# Editing a nanobody against a CHC2-type zinc finger protein

A surface that mixes aromatic rings, glycine backbone and charged side chains poses an awkward chemical problem: a binder must cover the nonpolar parts without leaving buried polar groups unpartnered. Such a site, formed largely from strands and loops, was presented by the zinc finger CHC2-type domain-containing protein of Alphaproteobacteria bacterium BRH_c36. All structures and binding effects described here were computed, not measured.

Target sequence: MVRAMKRTTTMTVLDNIKASVPIDIALAHYGITLKVSGNRLTGVCPIHHGSNKRAFVVSADRRAWYCFGDCRRGGSVLDLVMTLENCSLSEAGDRLADRYGVKP

Starting nanobody (VHH): EVKLVESGGGLVQPGGSLRLSCAASGSIDDLLGIGWYRQTPGKQRDLVADIVFGTLIKYGDSVKGRFTISRDNTKNTVYLQMNSLKPEDTAVYYCYGNDEDSRRYWGQGTQVTVSS

Here is the predicted structure of the unmutated complex.
Amino acid sequence: MVRAMKRTTTMTVLDNIKASVPIDIALAHYGITLKVSGNRLTGVCPIHHGSNKRAFVVSADRRAWYCFGDCRRGGSVLDLVMTLENCSLSEAGDRLADRYGVKP
Amino acid sequence: EVKLVESGGGLVQPGGSLRLSCAASGSIDDLLGIGWYRQTPGKQRDLVADIVFGTLIKYGDSVKGRFTISRDNTKNTVYLQMNSLKPEDTAVYYCYGNDEDSRRYWGQGTQVTVSS
Repeated sequence: MVRAMKRTTTMTVLDNIKASVPIDIALAHYGITLKVSGNRLTGVCPIHHGSNKRAFVVSADRRAWYCFGDCRRGGSVLDLVMTLENCSLSEAGDRLADRYGVKP
Repeated sequence: EVKLVESGGGLVQPGGSLRLSCAASGSIDDLLGIGWYRQTPGKQRDLVADIVFGTLIKYGDSVKGRFTISRDNTKNTVYLQMNSLKPEDTAVYYCYGNDEDSRRYWGQGTQVTVSS
């Protein structure tokens, strides 16, 4: 029996990673510290390395990032790791789960 | 999936105004960013206006002070009020969204033509 539920199980694991690993904690792995700006965090974009010290923003719940600079996009901690480590979604999930003890 | 549908484009004289609407099929609260890009023939799409995390607004330099982006969550709609239109604003305007999985959504576009 080919399980239609494998996608659901995979999404649950990735959802747990996104819920369990705040963006600022993930960035600390790379030695990156953001500044508090109201209820959000801001800093230089770690992806495009522009001169704008406010280009990169992390949401109040720390689960999403967005770059107003050259990236002009955002994502989850999974997308951040995929970009910074140049790896697939599956690899980012595995690395984050191992790095932070998130159960599958 | 989120579907984005633009409306409100048309022909207008220089100095005139138009209001574009972008209706979303899902909740716009599920999008990290939603806004507008525009494209003239033979050129890349340029940022016009973007709302991020529901409240952070960015405008393209050429439209700052003339265009205003806003949203109505009860209608799942984002608006672009375009004032003091110039011939160089002539373009196809695309509604654009970005969700938490970094997926990008584009509308089919609406033509705005500013000419005398």

Residues are numbered sequentially along each chain, not by an antibody scheme. Each round edited the reference, meaning the best nanobody so far, and was compared with it.

## Round 1: V52P

By the model's reckoning, V52P in CDR2 made a far weaker binder than the starting design. V52 had rested against the target's Y66 and F68, and the variant could not be placed reliably. Proline restricts the backbone and lacks an amide hydrogen, so it may have distorted the loop.

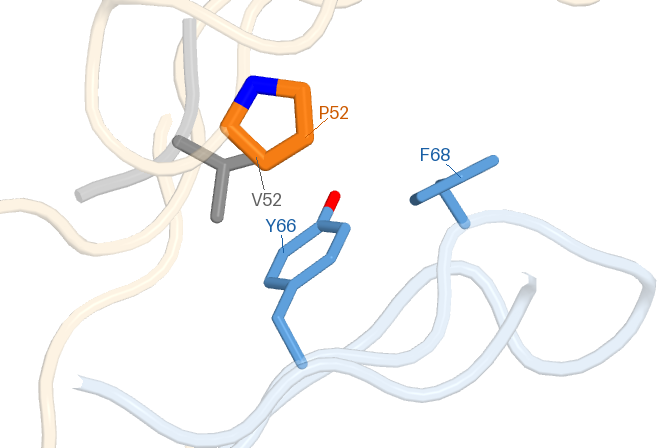
V52P beside the target's Y66 and F68, with the old side chain gray, the new one orange and target residues blue. Here and below, any dashes link polar atoms that lie close in one sampled model; the text counts only contacts that most of the models share.

## Round 2: F53V

F53V, also in CDR2, probably left the nanobody binding much less tightly, according to the prediction. The F53 ring had covered the target's V57, V58, S59, A64, W65 and Y66. No dependable pose emerged with valine, which was presumably too small to span this patch.

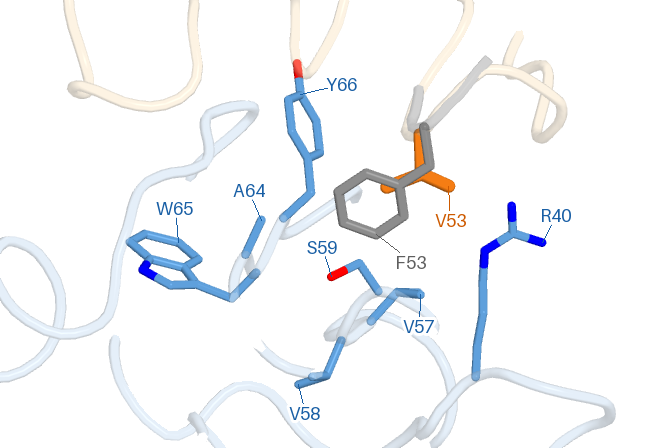
F53V, laid onto the earlier design's pose, near the target's V57, S59, A64, W65 and Y66.

## Round 3: G33A

Placed in CDR1, G33A shifted predicted binding favorably. Glycine had only grazed the target's Y66, whereas the alanine methyl sat against it, plausibly filling a small gap. The binder's D50 also exchanged a hydrogen bond to that tyrosine for a salt bridge with the target's R72. The variant became the reference.

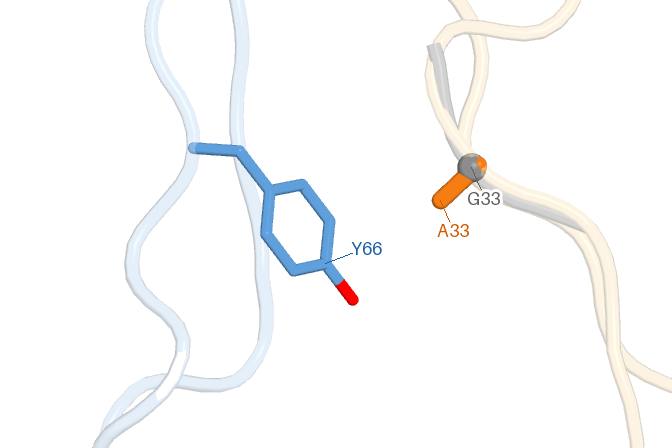
G33A beside the target's Y66.

## Round 4: L56E/N98Q/E100W

The model rated L56E/N98Q/E100W a far weaker binder than the reference. In CDR2, L56 had lain against the target's R40, V57 and F68. In CDR3, N98 had contacted the target's Y66 and R73 and hydrogen-bonded to its G74 backbone, while E100 made only glancing contact. The variant's position was uncertain, and no single edit could be blamed.

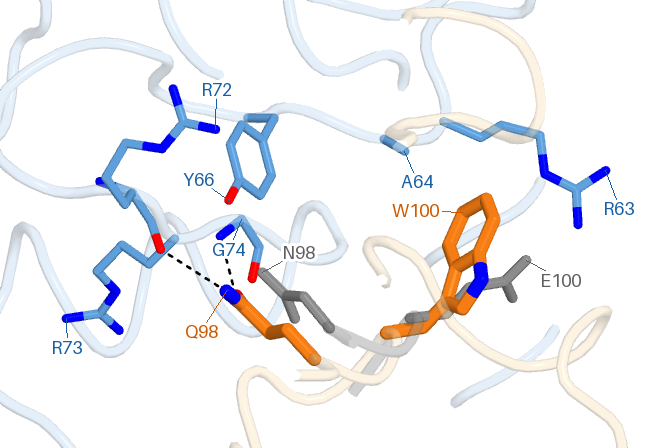
N98Q and E100W near the target's A64, Y66, R73 and G74.

## Round 5: A33V/D101H/S102D

A33V/D101H/S102D was expected to leave the nanobody binding less tightly. V33 still met the target's Y66, but in CDR3, H101 lost the salt bridge from aspartate to the target's K18. D102 traded serine's hydrogen bonds with the target's R73 and G74 backbone for a salt bridge to R73, and lay against the target's acidic D79. Lost pairings and charge repulsion may both have contributed.

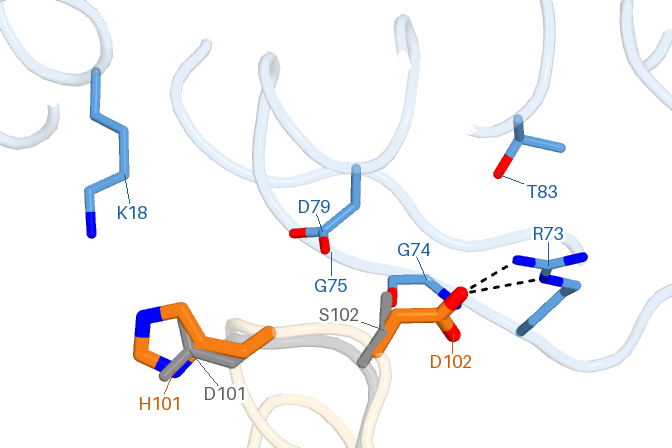
S102D and D101H near the target's K18, R73, G74 and D79.

## Round 6: V52L

Introducing V52L shifted predicted binding sharply for the worse. Valine had fitted against the target's Y66 and F68, but leucine yielded no trustworthy complex. Together with the proline result, this suggested that valine's compact, branched shape mattered beyond its hydrophobicity.

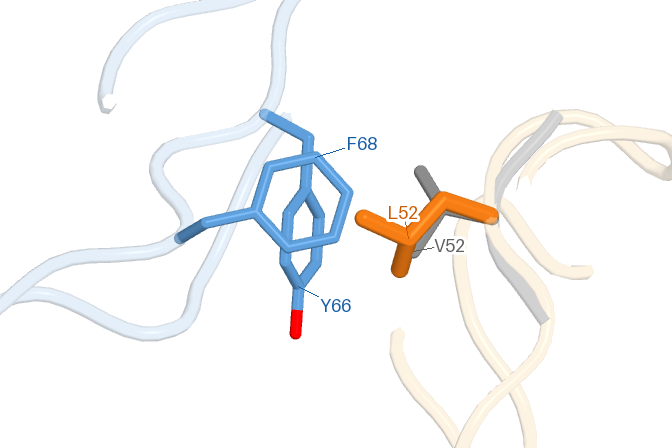
V52L, laid onto the earlier design's pose, beside the target's Y66 and F68.

## Round 7: F53L

By the model's estimate, F53L made a much weaker binder. The variant had no well-defined placement. Although larger than valine, leucine presumably could not reproduce a flat ring's fit across the target's V57, A64, W65 and Y66.

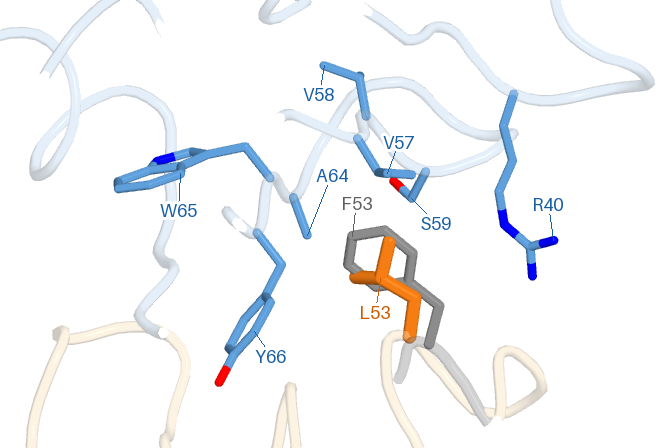
F53L near the target's V57, S59, A64, W65 and Y66.

## Round 8: A33I/T55I/D99K

A33I/T55I/D99K probably loosened binding greatly, as modelled. Isoleucine added bulk where A33 met the target's Y66 and, in CDR2, removed the hydroxyl that bonded T55 to the target's R40. D99, which only brushed the target's G74, had its charge reversed. Without a reliable structure, these effects could not be separated.

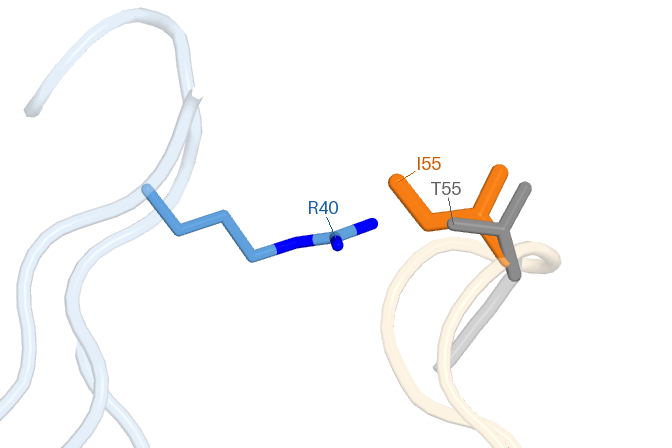
T55I, laid onto the earlier design's pose, beside the target's R40.

## Round 9: F53W

F53W, placed in the reference, moved predicted binding far in the unfavorable direction. Tryptophan kept an aromatic ring system, yet the model could not settle on a complex. Since smaller and larger replacements had both fared badly, the patch around the target's W65 and Y66 appeared closely matched to phenylalanine.

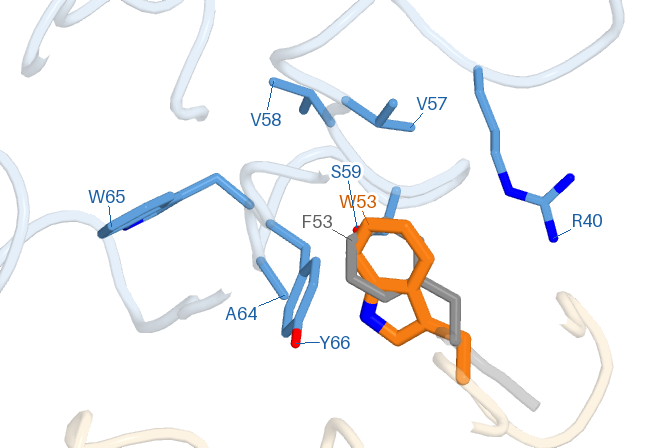
F53W near the target's V57, S59, A64, W65 and Y66.

## Round 10: V52L/L56E/Y96W

The model judged V52L/L56E/Y96W a far weaker binder, and its pose was unresolved. The edits altered both CDR2 residues 52 and 56, which met the target's F68, and removed the CDR3 hydroxyl that bonded Y96 to the target's Y66. V52L had been damaging alone, so little could be inferred about its companions.

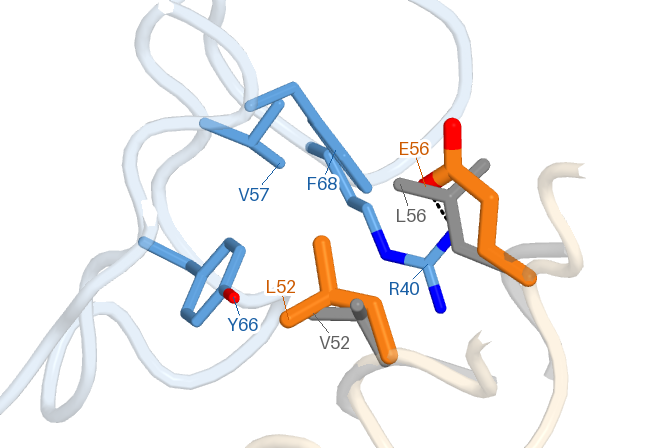
L56E and V52L near the target's R40, V57, Y66 and F68.

## Round 11: L56Y

L56Y probably left the nanobody binding much less tightly, on the computed evidence. Tyrosine kept leucine's contacts with the target's R40 and F68 and added a hydrogen bond to R40, but no longer met V57. The binder's T55, K58 and F53 lost contacts with the target's R40, F68 and V58, respectively, suggesting that the larger ring displaced its neighbors.

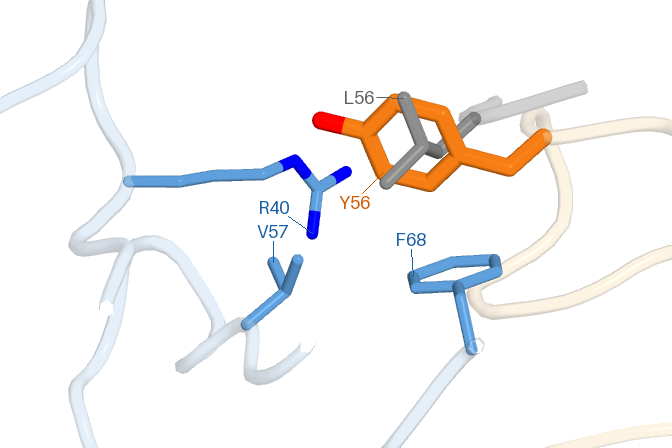
L56Y beside the target's R40, V57 and F68.

## Round 12: E100T

E100T left predicted binding about where it was, and was not retained. Glutamate had only skimmed the target's G75, S76 and D79. Threonine made a backbone-to-backbone hydrogen bond with S76, but the starting design had shown this too, and such a bond requires no particular side chain.

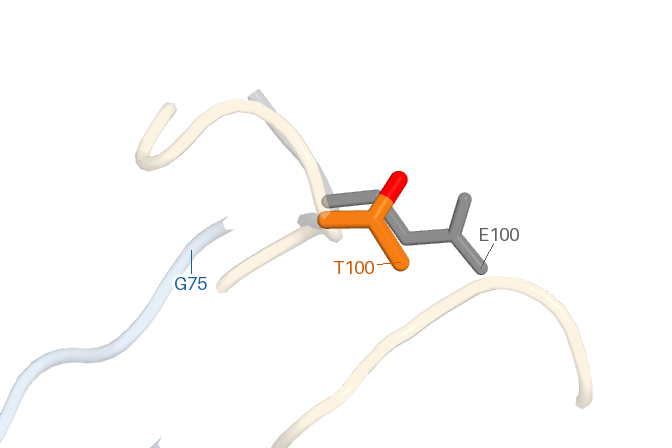
E100T near the target's G75.

## Round 13: L32Q

In the model's assessment, L32Q in CDR1 made a far weaker binder. Leucine had covered the target's A64, G74 and G75, and glutamine gave no credible pose. A polar amide was presumably ill suited to lying against these small residues.

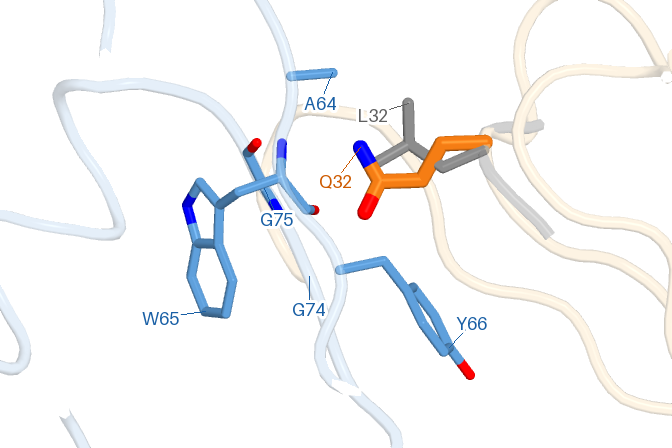
L32Q near the target's A64, Y66, G74 and G75.

## Round 14: L56V

L56V was expected to leave the nanobody binding about as tightly, and the reference stood. Valine kept the contact with the target's F68 but gave up R40 and V57, while the binder's F53 lost touch with the target's V58. A modest aliphatic group against F68 apparently sufficed.

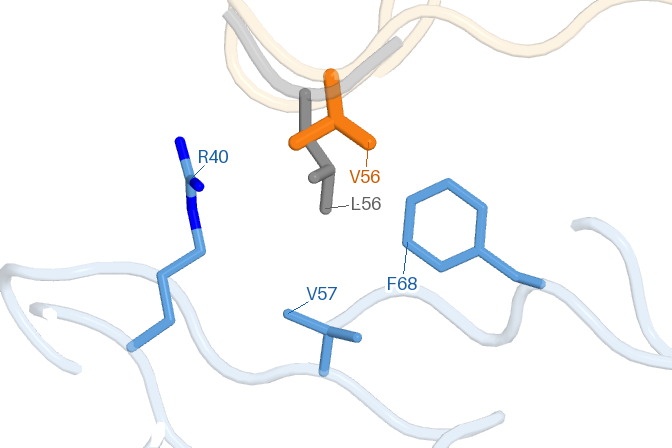
L56V beside the target's R40, V57 and F68.

## Round 15: L32I/A33T/S102V

Together, L32I/A33T/S102V shifted predicted binding strongly downward. They put beta-branched side chains where CDR1 had met the target's A64, Y66, G74 and G75, and removed the hydroxyl from S102, which had hydrogen-bonded to the target's R73 and G74. No reliable complex was available to distinguish crowding from lost bonding.

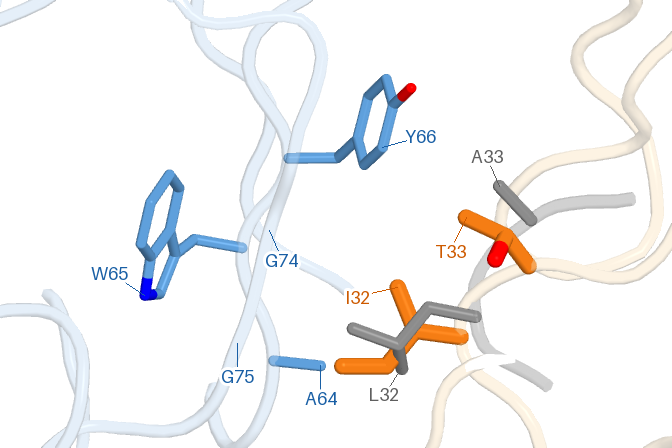
L32I and A33T near the target's A64, Y66, G74 and G75.

## Round 16: K58S

By the model's reckoning, K58S in CDR2 made a stronger binder. Lysine had leaned on the target's F68, whereas serine hydrogen-bonded to its R72. The binder's R104 gained contact with the target's R73, and F53 lost contact with the target's V58. Removing a positive charge near an arginine may have helped. This variant became the reference.

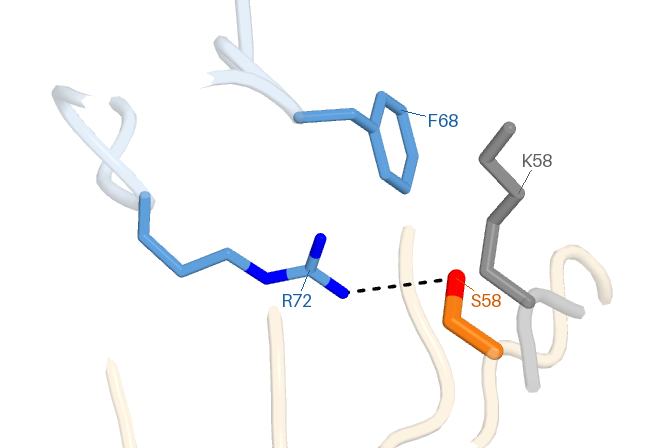
K58S beside the target's F68 and R72.

## Round 17: N98Q

N98Q alone probably loosened binding, the prediction indicated. Glutamine kept the hydrogen bond to the target's G74 backbone and added contact with R73. However, the binder's L32 moved from the target's A64 and G75 toward Y66, and S102 lost contact with the target's D79. The longer side chain may have disturbed the surrounding fit.

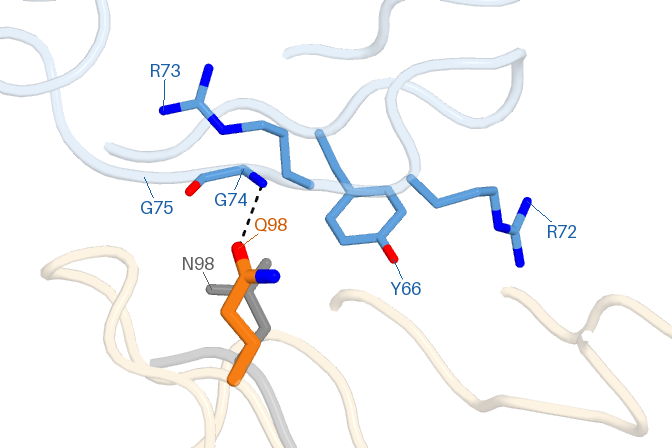
N98Q near the target's Y66, R73, G74 and G75.

## Round 18: T55V/L56I/S58V

T55V/L56I/S58V, placed in the reference, shifted predicted binding unfavorably. I56 still met the target's R40 and F68, and V58 reached F68, but the hydrogen bonds from positions 55 and 58 to the target's R40 and R72 disappeared. The binder's D50 also traded its R72 salt bridge for a hydrogen bond to the target's Y66. Depriving both arginines of polar partners was a plausible cause.

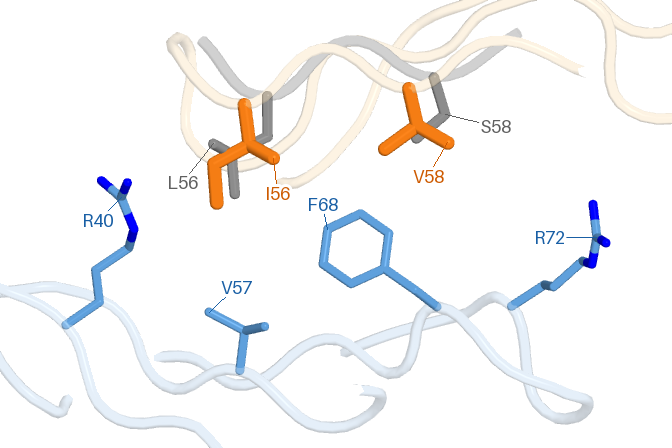
L56I and S58V near the target's R40, F68 and R72.

## Round 19: T55D/N98Q/E100Y

The model rated T55D/N98Q/E100Y a stronger binder than the reference. D55 replaced a hydrogen bond with a salt bridge to the target's R40. Q98 met the target's R73 and kept the G74 backbone bond, with L32 shifting as in round 17. Y100 retained the backbone bond to the target's S76 and reached A64, which L32 had vacated. Because N98Q alone had been unfavorable, its companions probably compensated for or complemented it, though neither was tested alone. All three edits were kept.

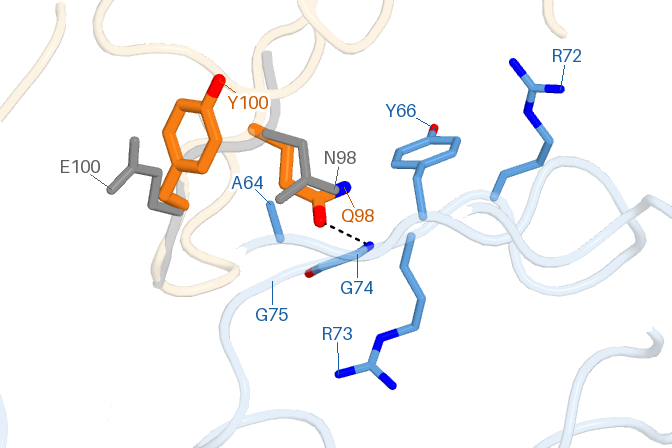
N98Q and E100Y near the target's A64, Y66, R73 and G74.

## The final design

The best design overall carried G33A/T55D/K58S/N98Q/E100Y. It was predicted to bind far better than the start, with a confidently modelled interface. The S58 hydrogen bond to the target's R72 was no longer evident, so the value of K58S may have lain in removing lysine.

Final sequence: EVKLVESGGGLVQPGGSLRLSCAASGSIDDLLAIGWYRQTPGKQRDLVADIVFGDLISYGDSVKGRFTISRDNTKNTVYLQMNSLKPEDTAVYYCYGQDYDSRRYWGQGTQVTVSS

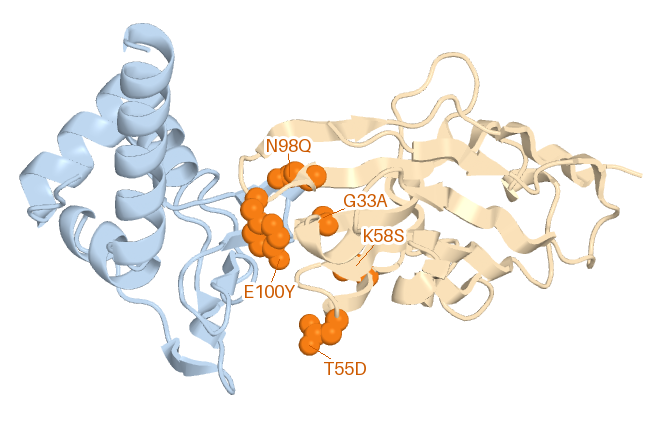
The final complex, with the target pale blue, the binder pale orange and side chains that differ from the start as orange spheres.

## What the target wants from a binder

The predictions favored a closely fitted nonpolar core around the target's A64, W65, Y66 and F68, supplied by the binder's L32, A33, V52 and F53. Position 56 needed only a modest aliphatic side chain, leucine or valine.

Around this core, the favored design paired the binder's D50, D55 and D101 with the target's R72, R40 and K18, respectively, and had a small polar residue at 58. Binder positions 98, 100 and 102 hydrogen-bonded to the target's G74 and S76 backbone. Q98 and Y100 were supported only in combination with D55.

The predictions argued against reshaping V52 or F53, making position 32 polar, or putting a bulky ring at 56. Less directly, since the evidence came from combined edits, they discouraged enlarging A33 and removing the polar partners of the target's basic residues.